# A nanobody against the DUF2316 protein of Gleimia hominis

A tryptophan in a helix near the C-terminus is the landmark of this site on a DUF2316 family protein from Gleimia hominis. The binder is a nanobody, numbered sequentially along its chain. All structures and binding effects here come from evaluating computed models, not from measurement.

Target: MSINAKQCDATAHELQNLCNKLTVSPAWIATKLGYANEQYLHEVLAIAPSVNPAEVWRVRDFLCAVAAKEGVRVPAFSVLKSSMRSTAKMWFGNWEVPAVD

Starting nanobody: QVQLVETGGGLVQAGGSLRLSCAASGSTFSSYGMGWFRQAPGKEREFVATIDWSGGSTYYADSVKGRFTISRDNGKNMVYLQMHSLKPEDTAIYYCAALRGFYFGGSPEDIYWGQGTQVTVSS

In silico complex, binder last:
Amino acid sequence: MSINAKQCDATAHELQNLCNKLTVSPAWIATKLGYANEQYLHEVLAIAPSVNPAEVWRVRDFLCAVAAKEGVRVPAFSVLKSSMRSTAKMWFGNWEVPAVD
Amino acid sequence: QVQLVETGGGLVQAGGSLRLSCAASGSTFSSYGMGWFRQAPGKEREFVATIDWSGGSTYYADSVKGRFTISRDNGKNMVYLQMHSLKPEDTAIYYCAALRGFYFGGSPEDIYWGQGTQVTVSS
């Protein structure tokens, strides 16, 4: 397994675990992110090959915003660290996180 | 560390095509994500297209989708940007860039930049 594959597996695990701790439904999350269905949300959380890494960051940041509103502790991400966000926006294109409300 | 040299820029009329090339030298080209960025006069450098280390995943700015294609040849240590349907707003210095090791971004010091090649699109 390549270094990138290990990073993707760790990230997918961490994102899914965070999503599972929230009280909001996957359907609600997909709707707020503007997705047509839950299937695409699951593809982003699993970091499917067709998914732009910017969208993975967007989901991460949205889930963190929801967690803050719910009082849920966000784990330390091993790959998607806050210090790397500005480089990711430059490299993969900018993204906007929808309001939680 | 990697050194990057861009070629293929020039003057072209609107609607025309150009192909930019980026030659990489140094170790471990196949472990780098690669990208093309551009900077127009008076503007910040902007994302154009990126490609992962294997060539399996490509990403494009909305303004170039359907018109530009990024590709790489790991056997020759080359990255290409094929540009079609060029517009005057595509006029910029185009930079090749390499990102070491981290698929989802990294620190600014993990990016290696070429010196750029000028693309000018006349109306």

That tryptophan, target W91, starts out surrounded by binder F37, F47, T50, A97, L99 and I111. In CDR3, binder F104 reaches a second hydrophobic patch around target I47, V56, V79 and L80. Each round alters the template, the best binder so far, and is compared with it.

## Around the target's N-terminus and W91

In round 1, G33->D is predicted to stabilize the complex, and it enters the template. The CDR1 glycine only grazes target W91, whereas the aspartate rests against it and hydrogen-bonds to target S2, including its backbone. The pose shifts: binder P108 gains target M84 and T87, while binder F104 loses target C8, I47 and P53. The new polar contacts plausibly outweigh that loss.

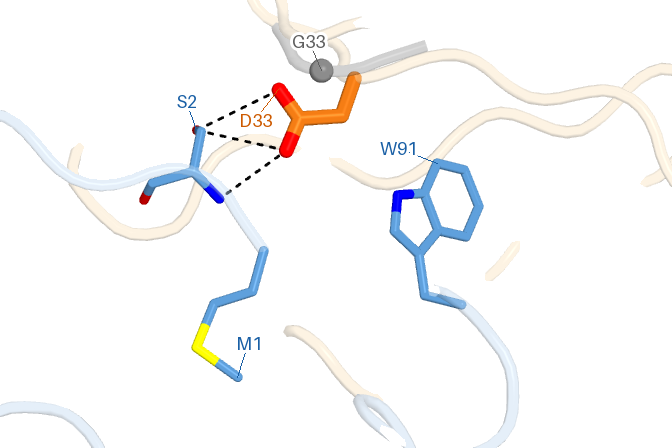
G33->D near target M1, S2 and W91, with the old side chain gray, the new one orange and target residues blue. The close-ups each come from a single predicted structure, whose polar contacts are dashed; the description keeps to bonds found in a majority of the models.

Round 2, G35->W + D52->T + F102->Y, brings a large loss in predicted affinity. In the template, G35 skims target W91, D52 skims target S2, and F102 lies against target M84. The variant cannot be placed reliably, so no single change can be blamed.

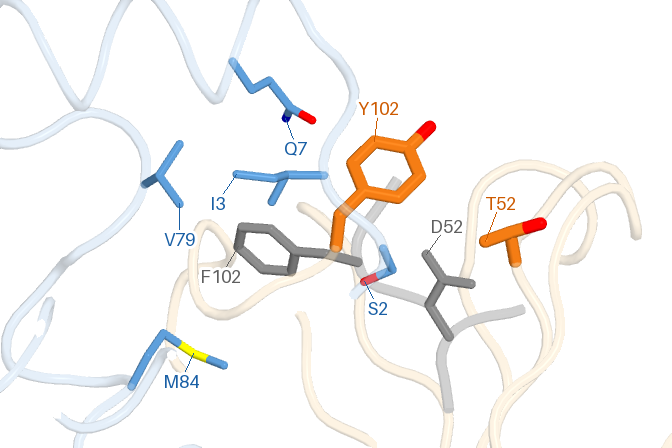
F102->Y and D52->T with target S2, I3, Q7, V79 and M84.

Round 3 alters the binder by T50->M, and its modelled grip loosens sharply. The CDR2 threonine sits against target W91, and the methionine variant has no dependable pose. I suspect the longer side chain does not fit beside the indole.

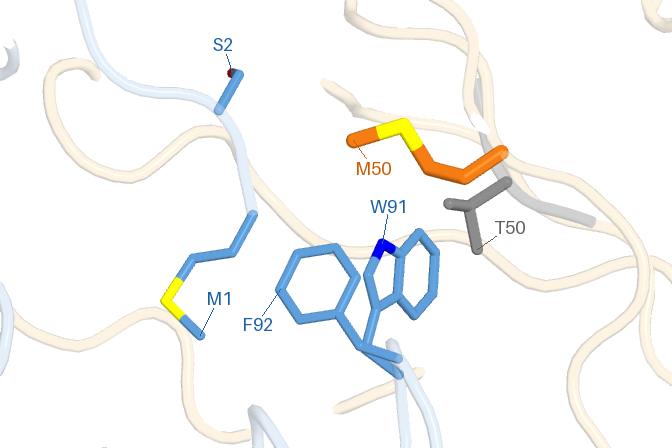
T50->M with target M1, S2, W91 and F92.

In round 4, T50->V + S57->L + L99->K is predicted to favor complex formation, and all three are carried forward. Valine, shaped like threonine but nonpolar, keeps target W91 and adds F92. Leucine reaches target P49, where the serine had no lasting contact. Lysine keeps target W91, presumably through its aliphatic stem, but gives up T87. As the pose shifts, binder Y59 gains a hydrogen bond to the target P49 backbone and D33 loses its bonds to target S2. Better nonpolar packing may explain the gain, but the credit is shared.

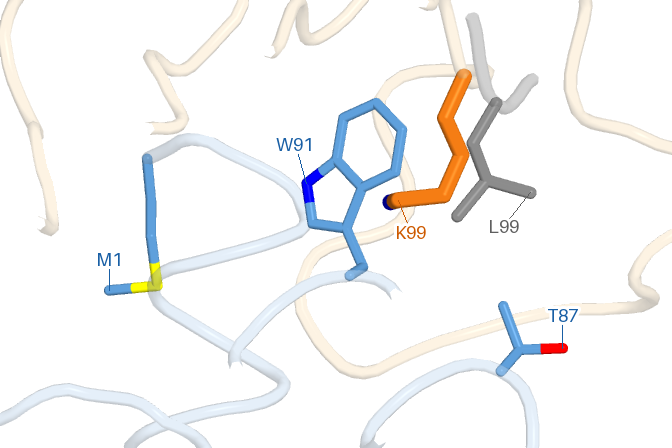
L99->K with target M1, T87 and W91.

## CDR3 and the surface around target P53

Round 5, G35->V + G101->T + F104->W, is computed to be strongly affinity-reducing, and yields no trustworthy pose. G35 lies at the edge of target W91, G101 has no stable contact, and F104 by now nestles among target C8, I47, P53, V56, V79 and L80. A larger ring could overfill that pocket, though losing either glycine could also be responsible.

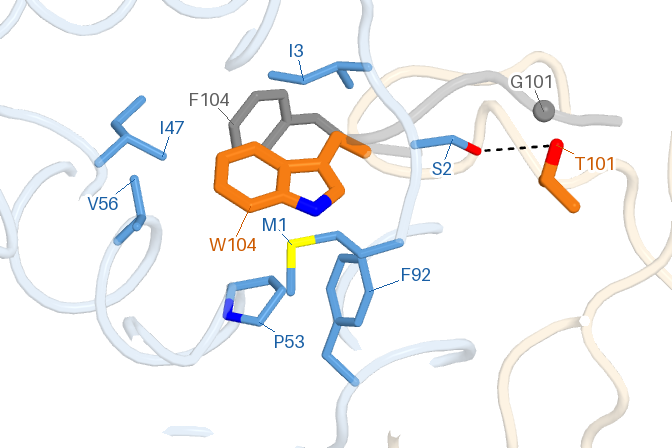
F104->W and G101->T with target residues including I47, P53, V56 and F92.

The round 6 variant, Y59->H + G106->Q + P108->Y, has a far looser predicted grip. The CDR2 tyrosine bonds to the target P49 backbone and touches V51, N52, P53 and F92; histidine retains only N52, now with a hydrogen bond. Glutamine forfeits G106's backbone bond to target T87, and binder F47 loses target F92 and G93. New contacts, such as Y108 against target M84, apparently do not compensate.

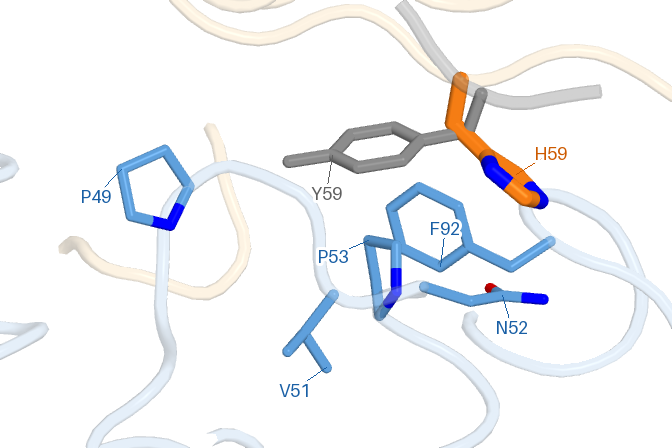
Y59->H with target P49, V51, N52, P53 and F92.

In round 7, S31->T + V50->T + Y103->R is expected to destabilize the complex. Position 31 makes no lasting contact either way. Threonine 50 loses target F92, and arginine keeps only target C8 of the tyrosine's N4, C8 and P53. Either loss of packing could account for the result.

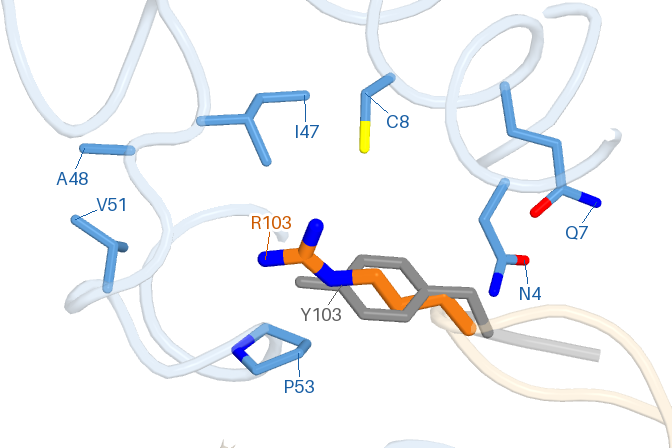
Y103->R with target residues including N4, C8 and P53.

Round 8, G35->D + L57->I + Y103->F, shows a large drop in computed affinity, with no credible pose. The changes at 57 and 103 are conservative, although those residues touch target P49 and target N4, C8 and P53, respectively. A charge at 35, beside target W91, is my main suspect, but it is not isolated.

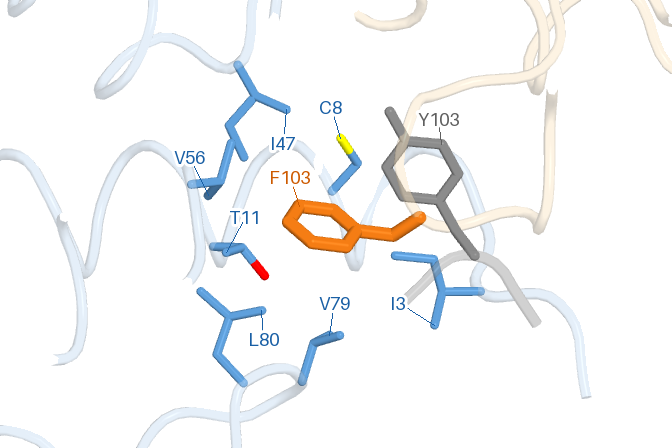
Y103->F with target residues including C8, T11 and I47.

Round 9 introduces W53->H + G101->P + S107->R, which tightens the modelled grip and becomes the template. Histidine, like tryptophan, only brushes target N4, proline makes no steady contact, and arginine lightly touches target M84 as well as T87. The gains appear elsewhere: binder F102 meets target V79, and F104 adds target T11 and W57. Proline may stiffen CDR3 in a useful shape, but these contacts do not reveal which change matters.

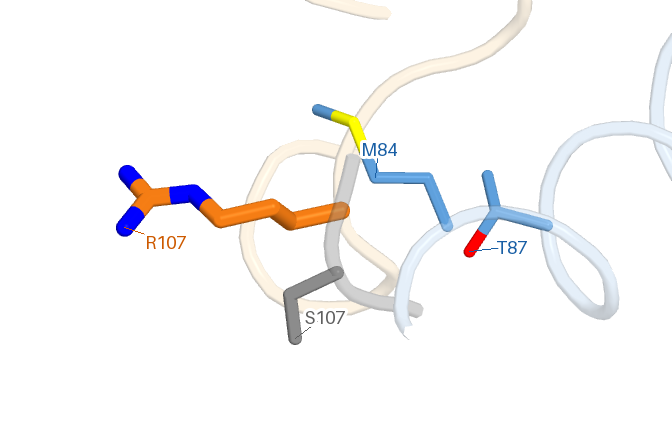
S107->R with target M84 and T87.

## The edge of W91 and the CDR2 turn

In round 10, G35->R seems to strongly disfavor complex formation in the prediction. The glycine just meets target W91, and the arginine variant finds no reliable pose. Every variant with a side chain here, whether nonpolar or charged, has fared badly, which suggests there is no room. Only this one isolates the position.

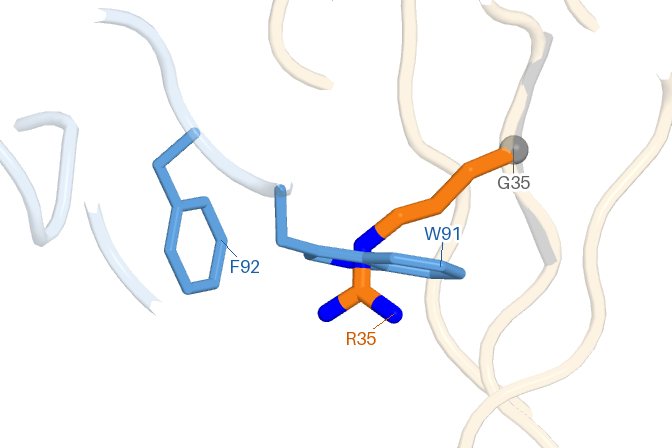
G35->R, laid onto the earlier design's pose, with target W91 and F92.

Round 11, G56->S, is predicted to be about affinity-neutral, and the template keeps glycine. Neither residue holds a contact with the target, and binder F104's loss of target C8 has no evident cost.

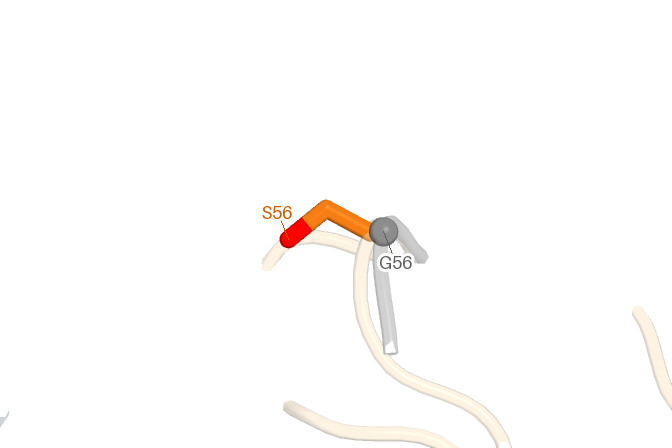
G56->S, with no target residue close enough to be drawn.

The round 12 variant, D33->Y + A98->S + R107->H, grips far more loosely in the model. D33 and A98 only skirt target W91, and R107 skirts target M84 and T87. The variant has no dependable pose, and such light contacts do not explain why.

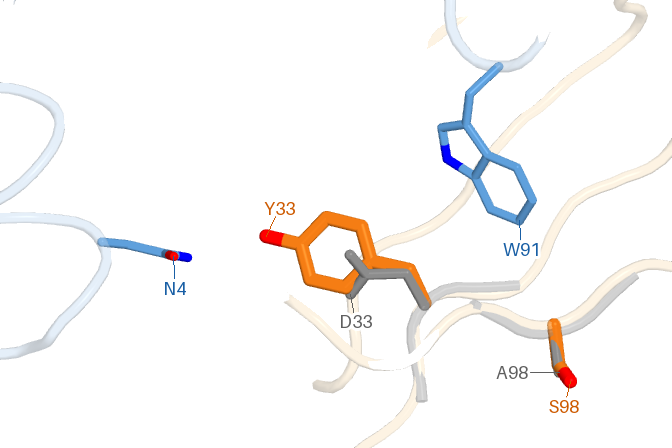
D33->Y and A98->S, laid onto the earlier design's pose, with target N4 and W91.

## The target's P49 loop and the helix bearing W91

In round 13, Y59->H alone is predicted to destabilize the complex greatly. Histidine still touches target N52, P53 and F92, but loses V51 and the bond to the P49 backbone, while binder Y103 loses target I47. The shorter ring probably cannot reach where the tyrosine hydroxyl does. This change may be enough to explain round 6.

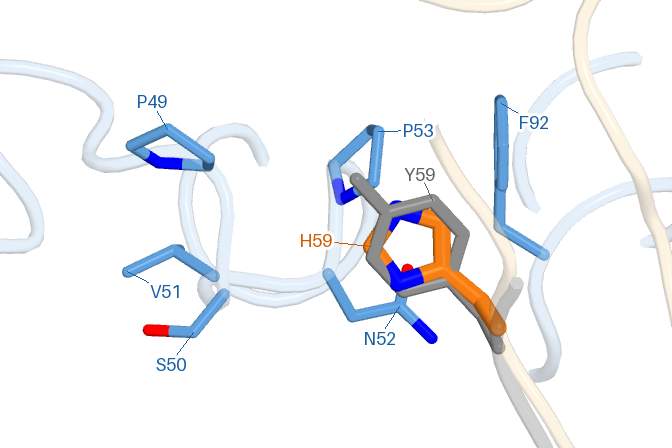
Y59->H with target P49, S50, V51, N52, P53 and F92.

Round 14, Y59->N, also gives a large loss in predicted affinity, this time without a reliable pose. Asparagine can hydrogen-bond, but lacks both the reach and the aromatic face that tyrosine presumably needs to span target P49 and F92.

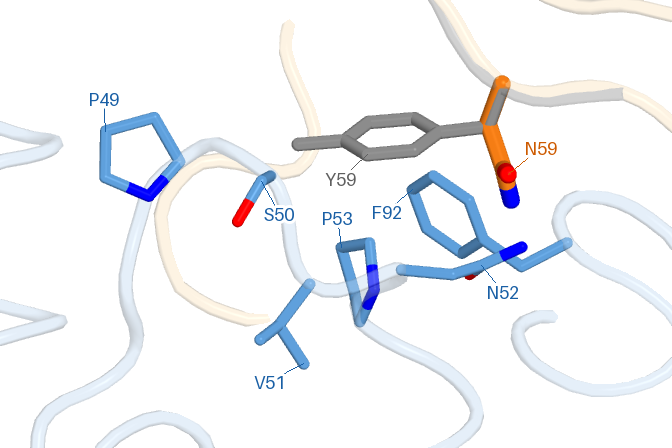
Y59->N, laid onto the earlier design's pose, with target P49 through P53 and F92.

Round 15 restores starting residues with V50->T + K99->L + R107->S, and the computed grip loosens greatly. Threonine again loses target F92, leucine keeps target W91, and serine loses the light touch on target M84. Binder Y59, though unchanged, loses its bond to target P49 and its contacts with V51 and F92. These positions may therefore help seat the tyrosine.

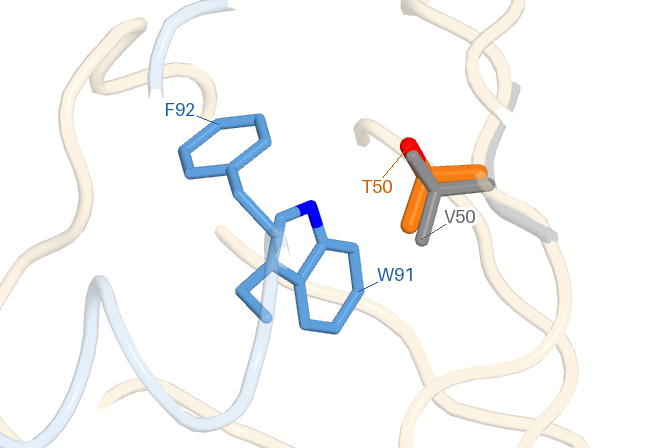
V50->T with target W91 and F92.

In round 16, D33->N + R107->S + E109->S is predicted to weigh heavily against complex formation. D33 only grazes target W91, R107 grazes target M84 and T87, and E109 has no steady partner. Each change removes a charge, but with no trustworthy pose the cause stays open.

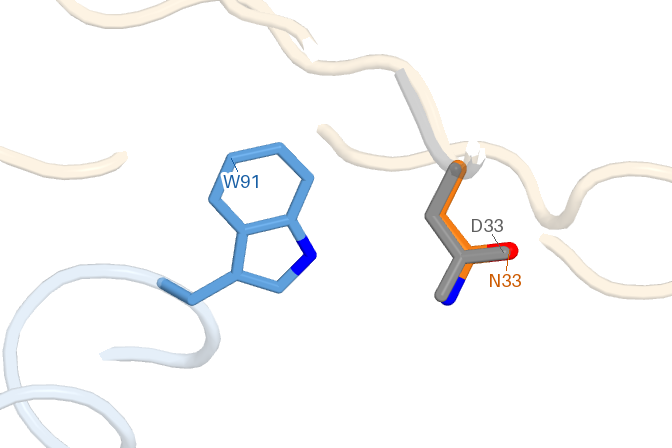
D33->N, laid onto the earlier design's pose, with target W91.

## What this target wants

The best design is the round 9 template, carrying G33->D + T50->V + W53->H + S57->L + L99->K + G101->P + S107->R. It is predicted to bind far better than the start, with a confidently modelled interface.

Final nanobody: QVQLVETGGGLVQAGGSLRLSCAASGSTFSSYDMGWFRQAPGKEREFVAVIDHSGGLTYYADSVKGRFTISRDNGKNMVYLQMHSLKPEDTAIYYCAAKRPFYFGGRPEDIYWGQGTQVTVSS

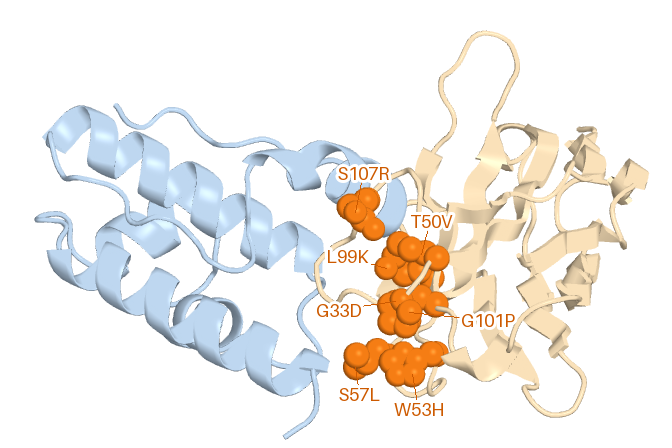
The whole final complex, with the target pale blue, the binder pale orange and side chains that differ from the start as orange spheres.

The predictions favor a largely nonpolar cradle for target M90, W91 and F92, built from binder F37, F47, V50, A97, K99, I111 and W113. Position 50 appears to suit a small branched side chain, and 35 is best left as glycine. At the target's P49 loop they favor tyrosine at 59, for its ring and hydrogen bond, with leucine at 57 alongside.

In CDR3, the favored design has aromatics at 102 to 104, with F104 in the target's hydrophobic pocket, and backbone bonds from Y103, F104 and G106 to target Q7, W57 and T87. Aspartate at 33 helped on its own when introduced, while H53, P101 and R107 are supported only as a group.

The clearest things to avoid are methionine at 50, arginine and probably any side chain at 35, and histidine or asparagine at 59.